# Designing a minibinder against an ABC transporter ATP-binding protein

The target is an ABC transporter ATP-binding protein from Peptoniphilaceae, or possibly one domain of it: MQMKLEVENLTKYFDDKLIFKNVTFSVKDSERLAIIGKSGSGKTTLIKIIMGLTNSNSGKIIFDTPPEFSVVFQENLLFEERTVYENLIFCCEIDKTTALKLLSELELEDYINTKVKALSGGMKRRIAILRAIVKRGNIFIFDEAIREVDGYTANLIISFLNKRLKNAPLIYITHDESEIEKLNFDKIIKL

The starting binder is a helical miniprotein of 87 residues: MSEELFEELRELGRRSRIPDPGAFLLAIMYALEDAAEEVRRRRGEKEVTEEIEEEAKEEVARRLAKRYGLSEEMVRAYIEIYEEFLR

The predicted pose of the binder on its target:
Amino acid sequence: MQMKLEVENLTKYFDDKLIFKNVTFSVKDSERLAIIGKSGSGKTTLIKIIMGLTNSNSGKIIFDTPPEFSVVFQENLLFEERTVYENLIFCCEIDKTTALKLLSELELEDYINTKVKALSGGMKRRIAILRAIVKRGNIFIFDEAIREVDGYTANLIISFLNKRLKNAPLIYITHDESEIEKLNFDKIIKL
Amino acid sequence: MSEELFEELRELGRRSRIPDPGAFLLAIMYALEDAAEEVRRRRGEKEVTEEIEEEAKEEVARRLAKRYGLSEEMVRAYIEIYEEFLR
């Protein structure tokens, strides 16, 4: 089943302050959409509306099939007192052999039994990304997924995503336009 | 997080239409923050009080249950988990 998201003339006010107006786009199949916006431009609000967490003032959001989101937020929201493996199996049933293979692609195979609280911020980010990939939804939303990681780590993540993000649309949100060149985006919009 | 609560979360995730129970907890975090501010403004209060937070939880429970085809009780369970483990 193919996924298509259509967003038509979406407008949001917070009190009397305009957050965004007439936002229109679509993303389907394996398309990658970049949404660029400065801090305060309404990126998080747009994500919330797409996920059904808050209402727009006007406009439409249409999914061809019931959405099953796989998301990476700015906050990692990992169970810090649980191991890497326990965090991965929280959302799905994967065996340790599969988990080790995926972890090795992110250079984290030695940490599968390590509690997340002992990991660096860059390691936690990679685990959060892996968690979203192992619980494979039919639409992906990544909010600042490679922010504040060094160039080597960013390239690991990009290579991993290019290999593993197939057959579902991706919405990638960033304030940093330089990230656009690192992933092959089919569509780019500015808020 | 106790072992019993961890397994309960996994079971709820398997039965839910939500593909990522951890991401659903984040979604709840955002919904609670927004609803609390909406309730605060509606009441004309300067700060989010405990009473405002309780009203916000009920609003979020109804809204997300309807949106995702879940029971309000299931959403309330996730709200309790968020408050005890992810805050």
């Amino acid at each position: 089943m193919q996924m298509k998201l259509e967003v038509e003339n979406l407008t949001k006010y917070f009190d009397d302050k305009l957050i965004f107006k007439n936002v229109t786009f679509s993303v389907k199949d394996s398309e990658r959409l970049a949404i660029i916006g400065k801090s305060g431009s309404g990126k998080t609000t747009l994500i919330k509306i797409i996920m059904g967490l808050t209402n727009s003032n006007s406009g439409k959001i249409i999914f061809d099939t019931p959405p099953e989101f796989s998301v990476v937020f700015q906050e990692n929201l990992l169970f810090e007192e649980r191991t890497v493996y326990e965090n991965l199996i929280f959302c799905c049933e994967i065996d340790k052999t599969t988990a080790l293979k995926l972890l090795s692609e992110l250079e984290l195979e030695d940490y599968i039994n390590t509690k997340v609280k002992a990991l660096s911020g860059g390691m936690k980010r990679r685990i959060a990304i892996l968690r979203a990939i192992v619980k494979r939804g039919n639409i992906f939303i990544f909010d600042e997924a490679i922010r504040e990681v060094d160039g080597y780590t960013a390239n690991l993540i990009i290579s991993f995503l290019n290999k593993r993000l197939k057959n579902a649309p991706l919405i990638y949100i960033t304030h940093d336009e330089s990230e656009i060149e690192k992933l092959n985006f089919d569509k780019i919009i500015k808020l | 997080m106790s072992e019993e609560l961890f397994e309960e979360l996994r079971e709820l995730g398997r039965r839910s239409r939500i593909p990522d129970p951890g991401a659903f907890l984040l979604a709840i975090m955002y919904a609670l923050e927004d609803a609390a501010e909406e309730v605060r403004r509606r009441r004309g209060e300067k700060e989010v009080t405990e009473e405002i937070e309780e009203e916000a939880k009920e609003e979020v429970a109804r809204r997300l249950a309807k949106r995702y085809g879940l029971s309000e009780e299931m959403v309330r369970a996730y709200i309790e988990i968020y408050e005890e483990f992810l805050r």

The target site includes the nonpolar residues Met51, Leu53, Phe69, Phe73, Leu77, Phe79 and Phe90, along with charged ones such as Lys48, Glu75, Arg82, Arg131 and Lys135. Every structure and binding outcome here is a computational prediction, and none comes from an assay.

Each candidate is made from the best design so far, the incumbent, and compared with it. Substitutions are always in the binder. The first incumbent is the starting design, which cannot be placed on the target with confidence.

## Helix 2 and the residues before it

Q: How is binding affected by Ala27Ile, at a helix 2 position with no established contacts?

A: It isn't, really, according to the prediction. The larger side chain leaves the pose unresolved, and the incumbent stays.

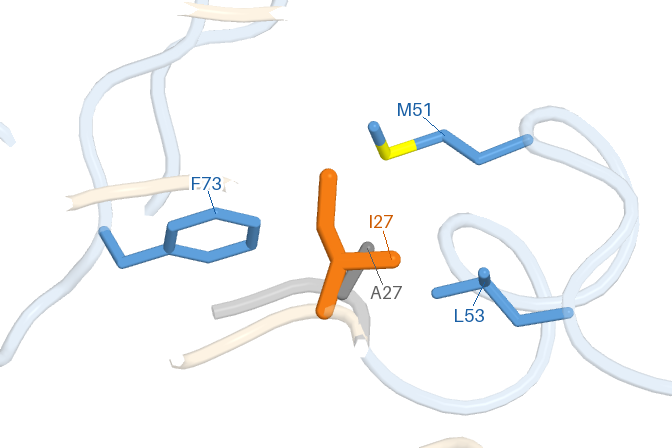
Ala27Ile, with the old side chain in gray, the new one in orange, and target Met51, Leu53 and Phe73 in blue. Here and below, any dashes link polar atoms that lie close in one sampled model; the text counts only contacts that most of the models share.

Q: Would Ala23Arg, also in helix 2 and without known partners, give a better binder than the incumbent?

A: No, a worse one is predicted. A small side chain becomes long and charged, but there is no reliable pose to explain the decline.

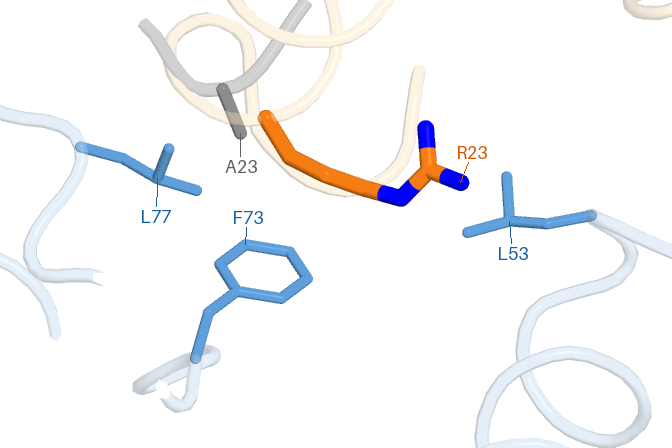
Ala23Arg near target Leu53, Phe73 and Leu77, with the old binder laid onto the new pose.

Q: Ile18Asp with Asp20Ile swaps two loop residues whose contacts are undetermined. Good idea or bad idea?

A: Bad idea; predicted binding drops. The placement remains uncertain, and the two effects cannot be separated.

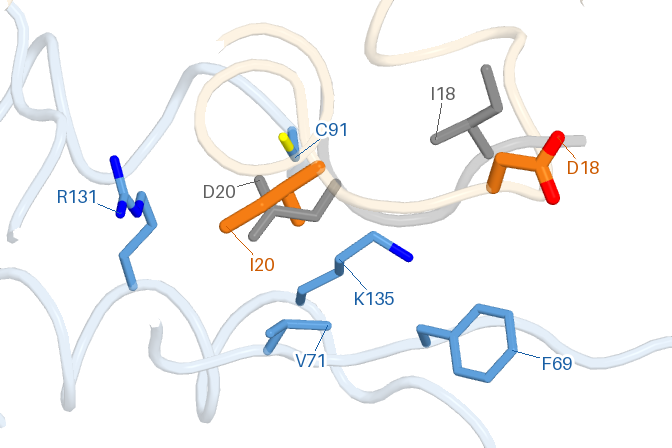
Ile18Asp and Asp20Ile with target Phe69, Val71, Cys91, Arg131 and Lys135.

Q: Gain, loss or no change from Leu9Asn in helix 1 plus Ala27Val, where neither original residue has assigned contacts?

A: A predicted loss, again without a dependable pose. Asparagine and valine both favor helices less than the residues they replace, so either could contribute.

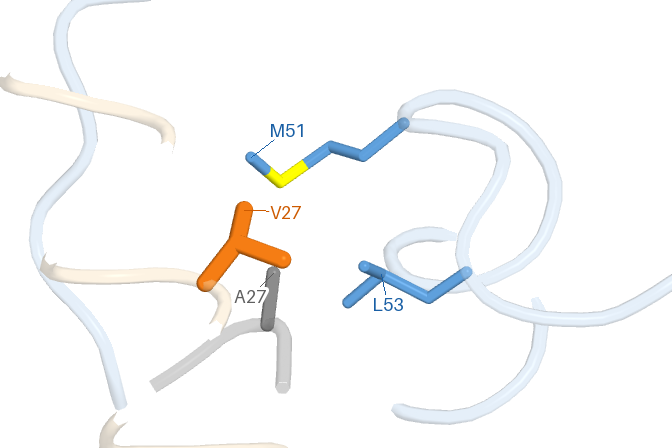
Ala27Val beside target Met51 and Leu53.

## Helices 4 and 3

Q: How is binding affected by Tyr78Phe with Glu80Lys, at two helix 4 positions with no established contacts?

A: Positively, and by a large predicted margin. The binder now adopts a confident pose, and this candidate becomes the incumbent. Neither new residue keeps contact with the target, so contacts do not explain the gain. Removing a hydroxyl and reversing a charge may act through the binder's own fold or electrostatics, but neither can be credited alone.

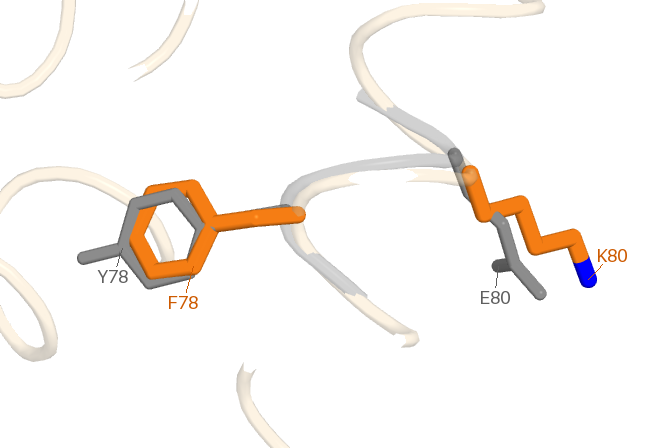
Tyr78Phe and Glu80Lys, with no target residue near enough to draw.

Q: In helix 3, Arg63 hydrogen-bonds to the backbone of target Leu53, while Arg67 grazes target Ile49 through Gly52, Phe63 and Pro67. Would Arg63Tyr with Arg67Ala give a better binder?

A: No, a far worse one is predicted. Neither replacement holds on to the target, the pose shifts, and binder Met1, Phe6 and Leu9 lose packing contacts. The missing backbone bond is a plausible cause, though the pairing prevents assigning blame.

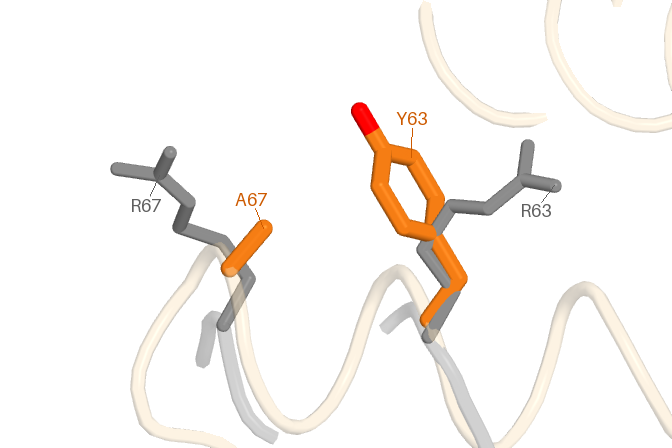
Arg63Tyr and Arg67Ala, with the old binder laid onto the new pose and no target residue close enough to draw.

## Around target Leu53 and Phe73

Q: Binder Ala27 now rests against target Leu53 and Phe73. Is Ala27Ser a good idea or a bad one?

A: A bad one; modelled binding drops. Serine keeps the Leu53 contact but loses Phe73. Its hydroxyl probably suits this nonpolar patch poorly, since a polar group that sheds water needs another hydrogen-bonding partner.

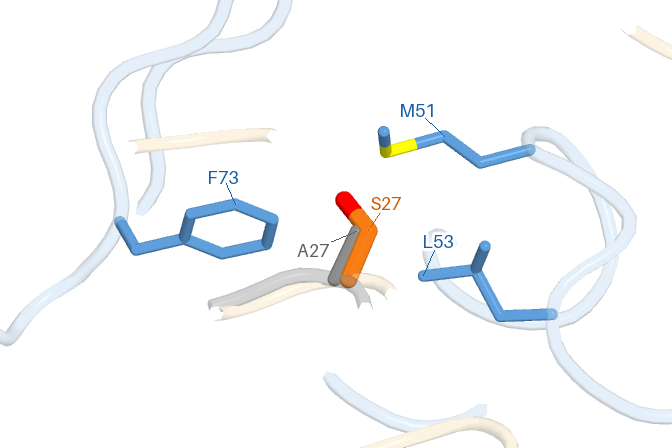
Ala27Ser with target Met51, Leu53 and Phe73.

Q: Binder Glu37 in helix 2 lies near the like-charged target Asp15, and Leu64 in helix 3 leans on target Leu53. Gain, loss or no change from Glu37Ala with Leu64Trp?

A: A large predicted loss, with no trustworthy pose remaining. Relieving charge repulsion should ordinarily help, which casts suspicion on the bulky tryptophan, but neither substitution is tested alone.

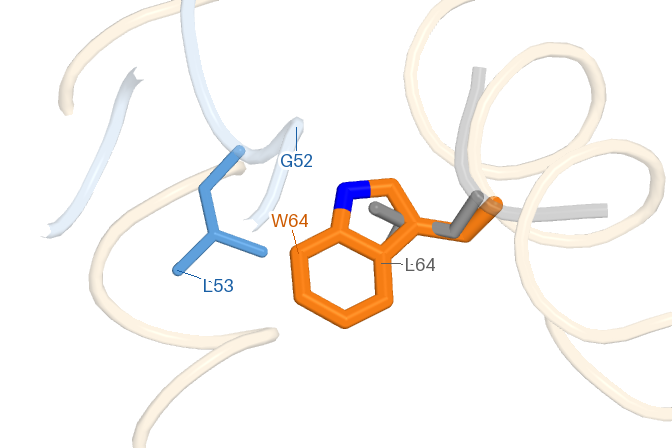
Leu64Trp near target Gly52 and Leu53, with the candidate laid onto the earlier design's pose.

Q: Gly13 in helix 1 brushes target Phe90 and Cys91. Tyr30 in helix 2 lies against target Lys48 and Phe73 and hydrogen-bonds to Glu75. How is binding affected by Gly13Glu with Tyr30Phe?

A: Very negatively, in the prediction. In a shifted pose, Glu13 meets target Cys91, while Phe30 contacts target Thr44, Lys48, Leu53 and Phe73 but cannot make the Glu75 bond. The lost hydroxyl, the new charge beside a nonpolar patch, or both may be responsible.

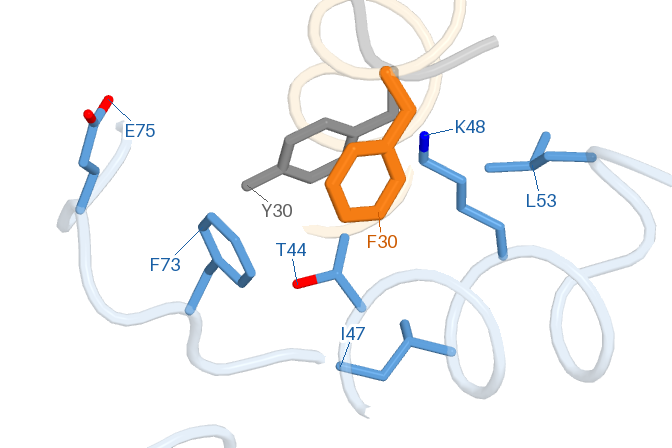
Tyr30Phe among target Thr44, Ile47, Lys48, Leu53, Phe73 and Glu75.

Q: Would Tyr30Lys, replacing that same tyrosine beside target Lys48, Phe73 and Glu75, give a better binder?

A: No, the computed result is far worse, and the pose becomes uncertain. Lysine could in principle pair with Glu75, but it offers Phe73 no ring and may be repelled by Lys48.

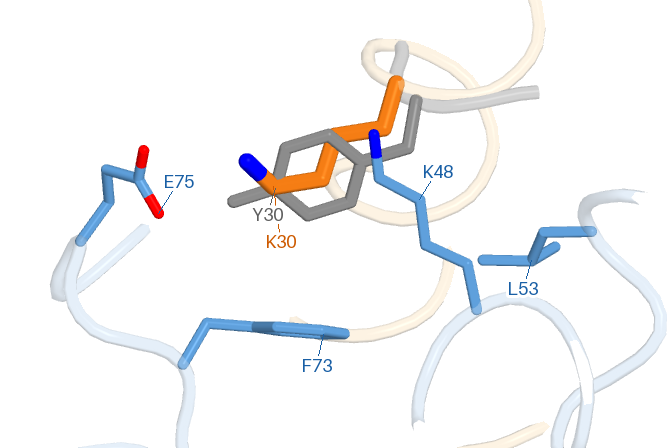
Tyr30Lys with target Lys48, Leu53, Phe73 and Glu75.

Q: The next binder residue, Ala31, touches target Leu53. Ala31Phe: good idea or bad idea?

A: Bad idea; predicted binding falls sharply, and the binder has no reliable placement. Binder Ala27 and Leu64 also meet that leucine, so there is probably too little room for a ring.

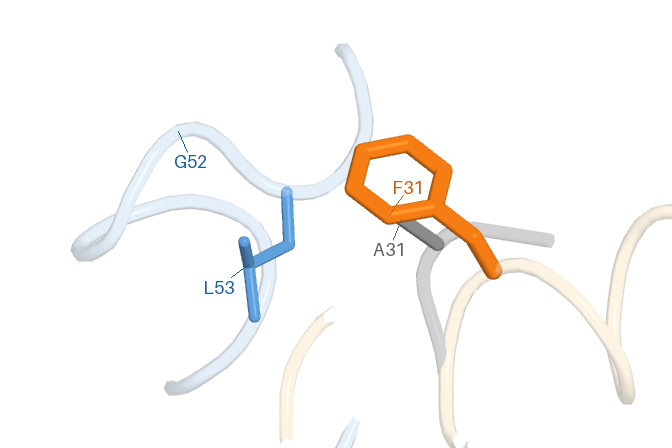
Ala31Phe beside target Gly52 and Leu53.

## Helix 1 and the following loop

Q: Binder Leu9 nestles against target Phe79 and Phe90. Gain, loss or no change from Leu9Ile?

A: A large computed loss. Isoleucine leaves both rings and only skims target Cys91, and binder Arg63 loses its bond to the target backbone. The two side chains are isomers, so shape is the likely issue: isoleucine branches closer to the backbone and may not reach the rings as leucine does.

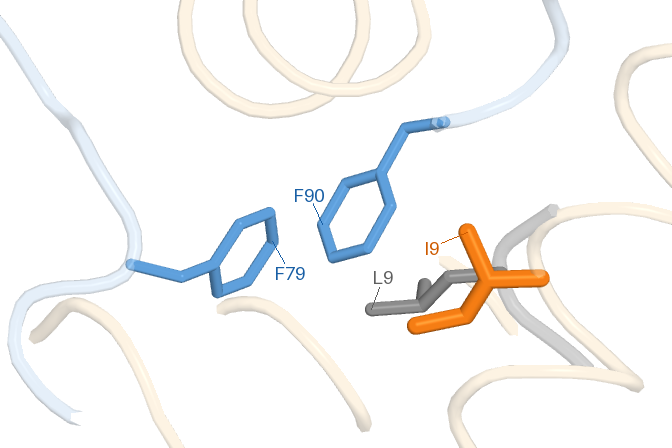
Leu9Ile with target Phe79 and Phe90.

Q: The backbone of binder Ile18 hydrogen-bonds to target Lys135. How is binding affected by Ile18Ser?

A: Negatively, by a wide predicted margin. Ser18 makes no lasting contact, and the pose shifts. Serine has the same backbone groups, so the isoleucine side chain may help hold the loop in position. The earlier decline with Ile18Asp and Asp20Ile fits this reading without proving it.

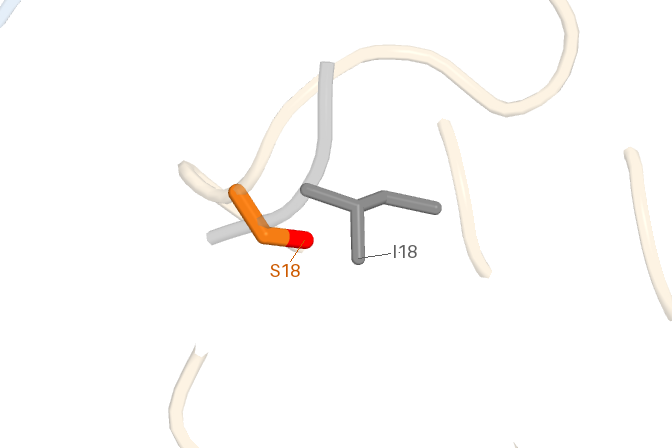
Ile18Ser, with the old binder laid onto the new pose and no target residue within drawing distance.

## Around target Leu77

Q: The incumbent still carries only Tyr78Phe and Glu80Lys. Its Leu26, in helix 2, contacts target Phe73, Asn76 and Leu77. Would Leu26Ile give a better binder?

A: Yes, a better one is predicted, and it becomes the incumbent. Ile26 keeps Phe73 and Leu77 but lets go of Asn76. Binder Arg10 gains a salt bridge to target Glu93, and binder Phe6 trades target Glu86 and Ile89 for Phe79. The benefit may come from a subtle reseating of the interface. The exchange that hurts at position 9 thus helps here.

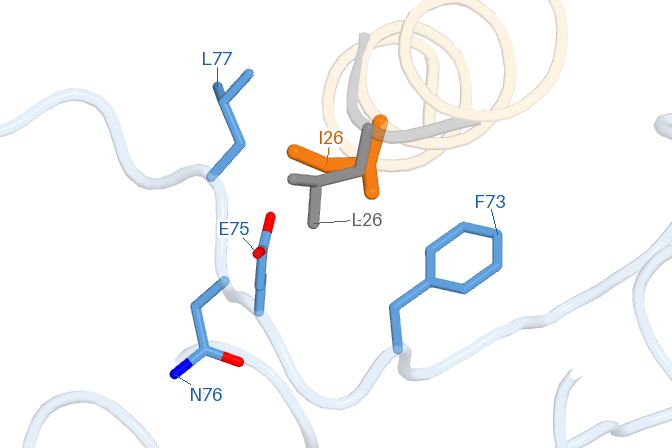
Leu26Ile with target Phe73, Glu75, Asn76 and Leu77.

Q: Phe85 in helix 4 sits against target Leu77. Is Phe85Tyr a good idea or a bad one?

A: Neither, really. Predicted binding holds steady, and the incumbent stays. Tyrosine keeps the same contact, suggesting that the ring does the work and the hydroxyl adds little.

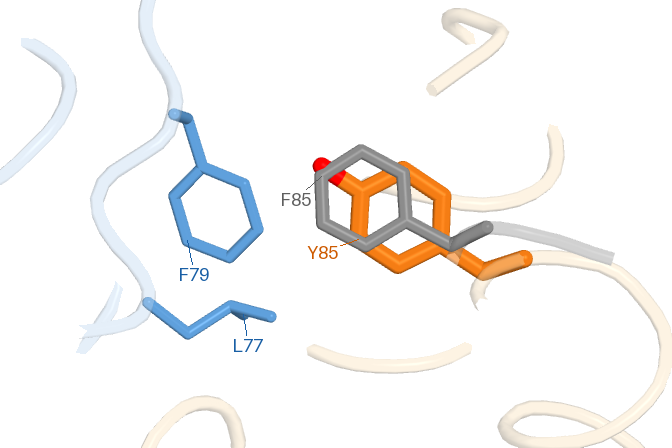
Phe85Tyr beside target Leu77 and Phe79.

## Around target Ile50

Q: Binder Arg67 now hydrogen-bonds to the backbones of target Ile49 and Ile50 and lies against target Gly52 and Phe63. Gain, loss or no change from Arg67Tyr?

A: A predicted gain, and the substitution is kept. Tyr67 retains the Ile50 bond and covers target Met51, Gly52 and Phe69. Binder Asp34 exchanges a hydrogen bond to target Thr54 for a salt bridge to Lys48, and binder Tyr30 recovers its bond to target Glu75. Tyrosine probably suits this spot because it combines a hydrogen-bond donor with a broad nonpolar face.

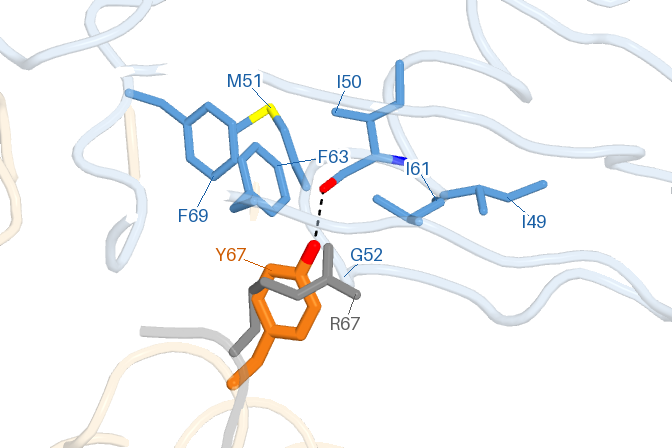
Arg67Tyr among target Ile49, Ile50, Met51, Gly52, Ile61, Phe63 and Phe69.

## The whole interface

The best design carries Leu26Ile, Arg67Tyr, Tyr78Phe and Glu80Lys. It has a confidently modelled interface and is predicted to bind far better than the starting design.

Its sequence is: MSEELFEELRELGRRSRIPDPGAFLIAIMYALEDAAEEVRRRRGEKEVTEEIEEEAKEEVARRLAKYYGLSEEMVRAFIKIYEEFLR

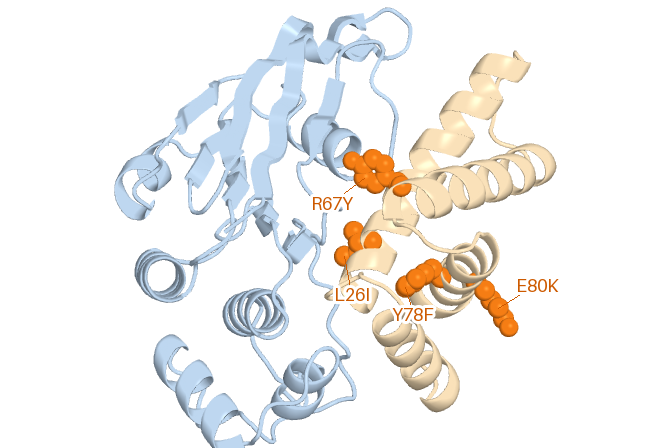
The final complex, with the target in pale blue, the binder in pale orange and the substituted side chains as orange spheres.

The predictions favor a closely fitted nonpolar center on binder helix 2: alanines at 27 and 31 against target Leu53, isoleucine at 26 against target Phe73 and Leu77, and tyrosine at 30 reaching target Phe73 and Glu75. Around it, they favor leucine at 9 for target Phe79 and Phe90, tyrosine at 67 for the target Ile50 backbone, and isoleucine at loop position 18. Binder Phe78 and Lys80 are favored as a pair, despite lying outside the interface.

Polar contacts complete the modelled fit. Binder Arg63 bonds to the target Leu53 backbone, while binder Glu3, Asp20, Asp34 and Arg41 form salt bridges with target Arg82, Arg131, Lys48 and Asp15, respectively, though none is tested alone.

In the binder, the predictions argue against serine at 18 or 27, lysine at 30, a large ring at 31, and even the seemingly conservative isoleucine at 9.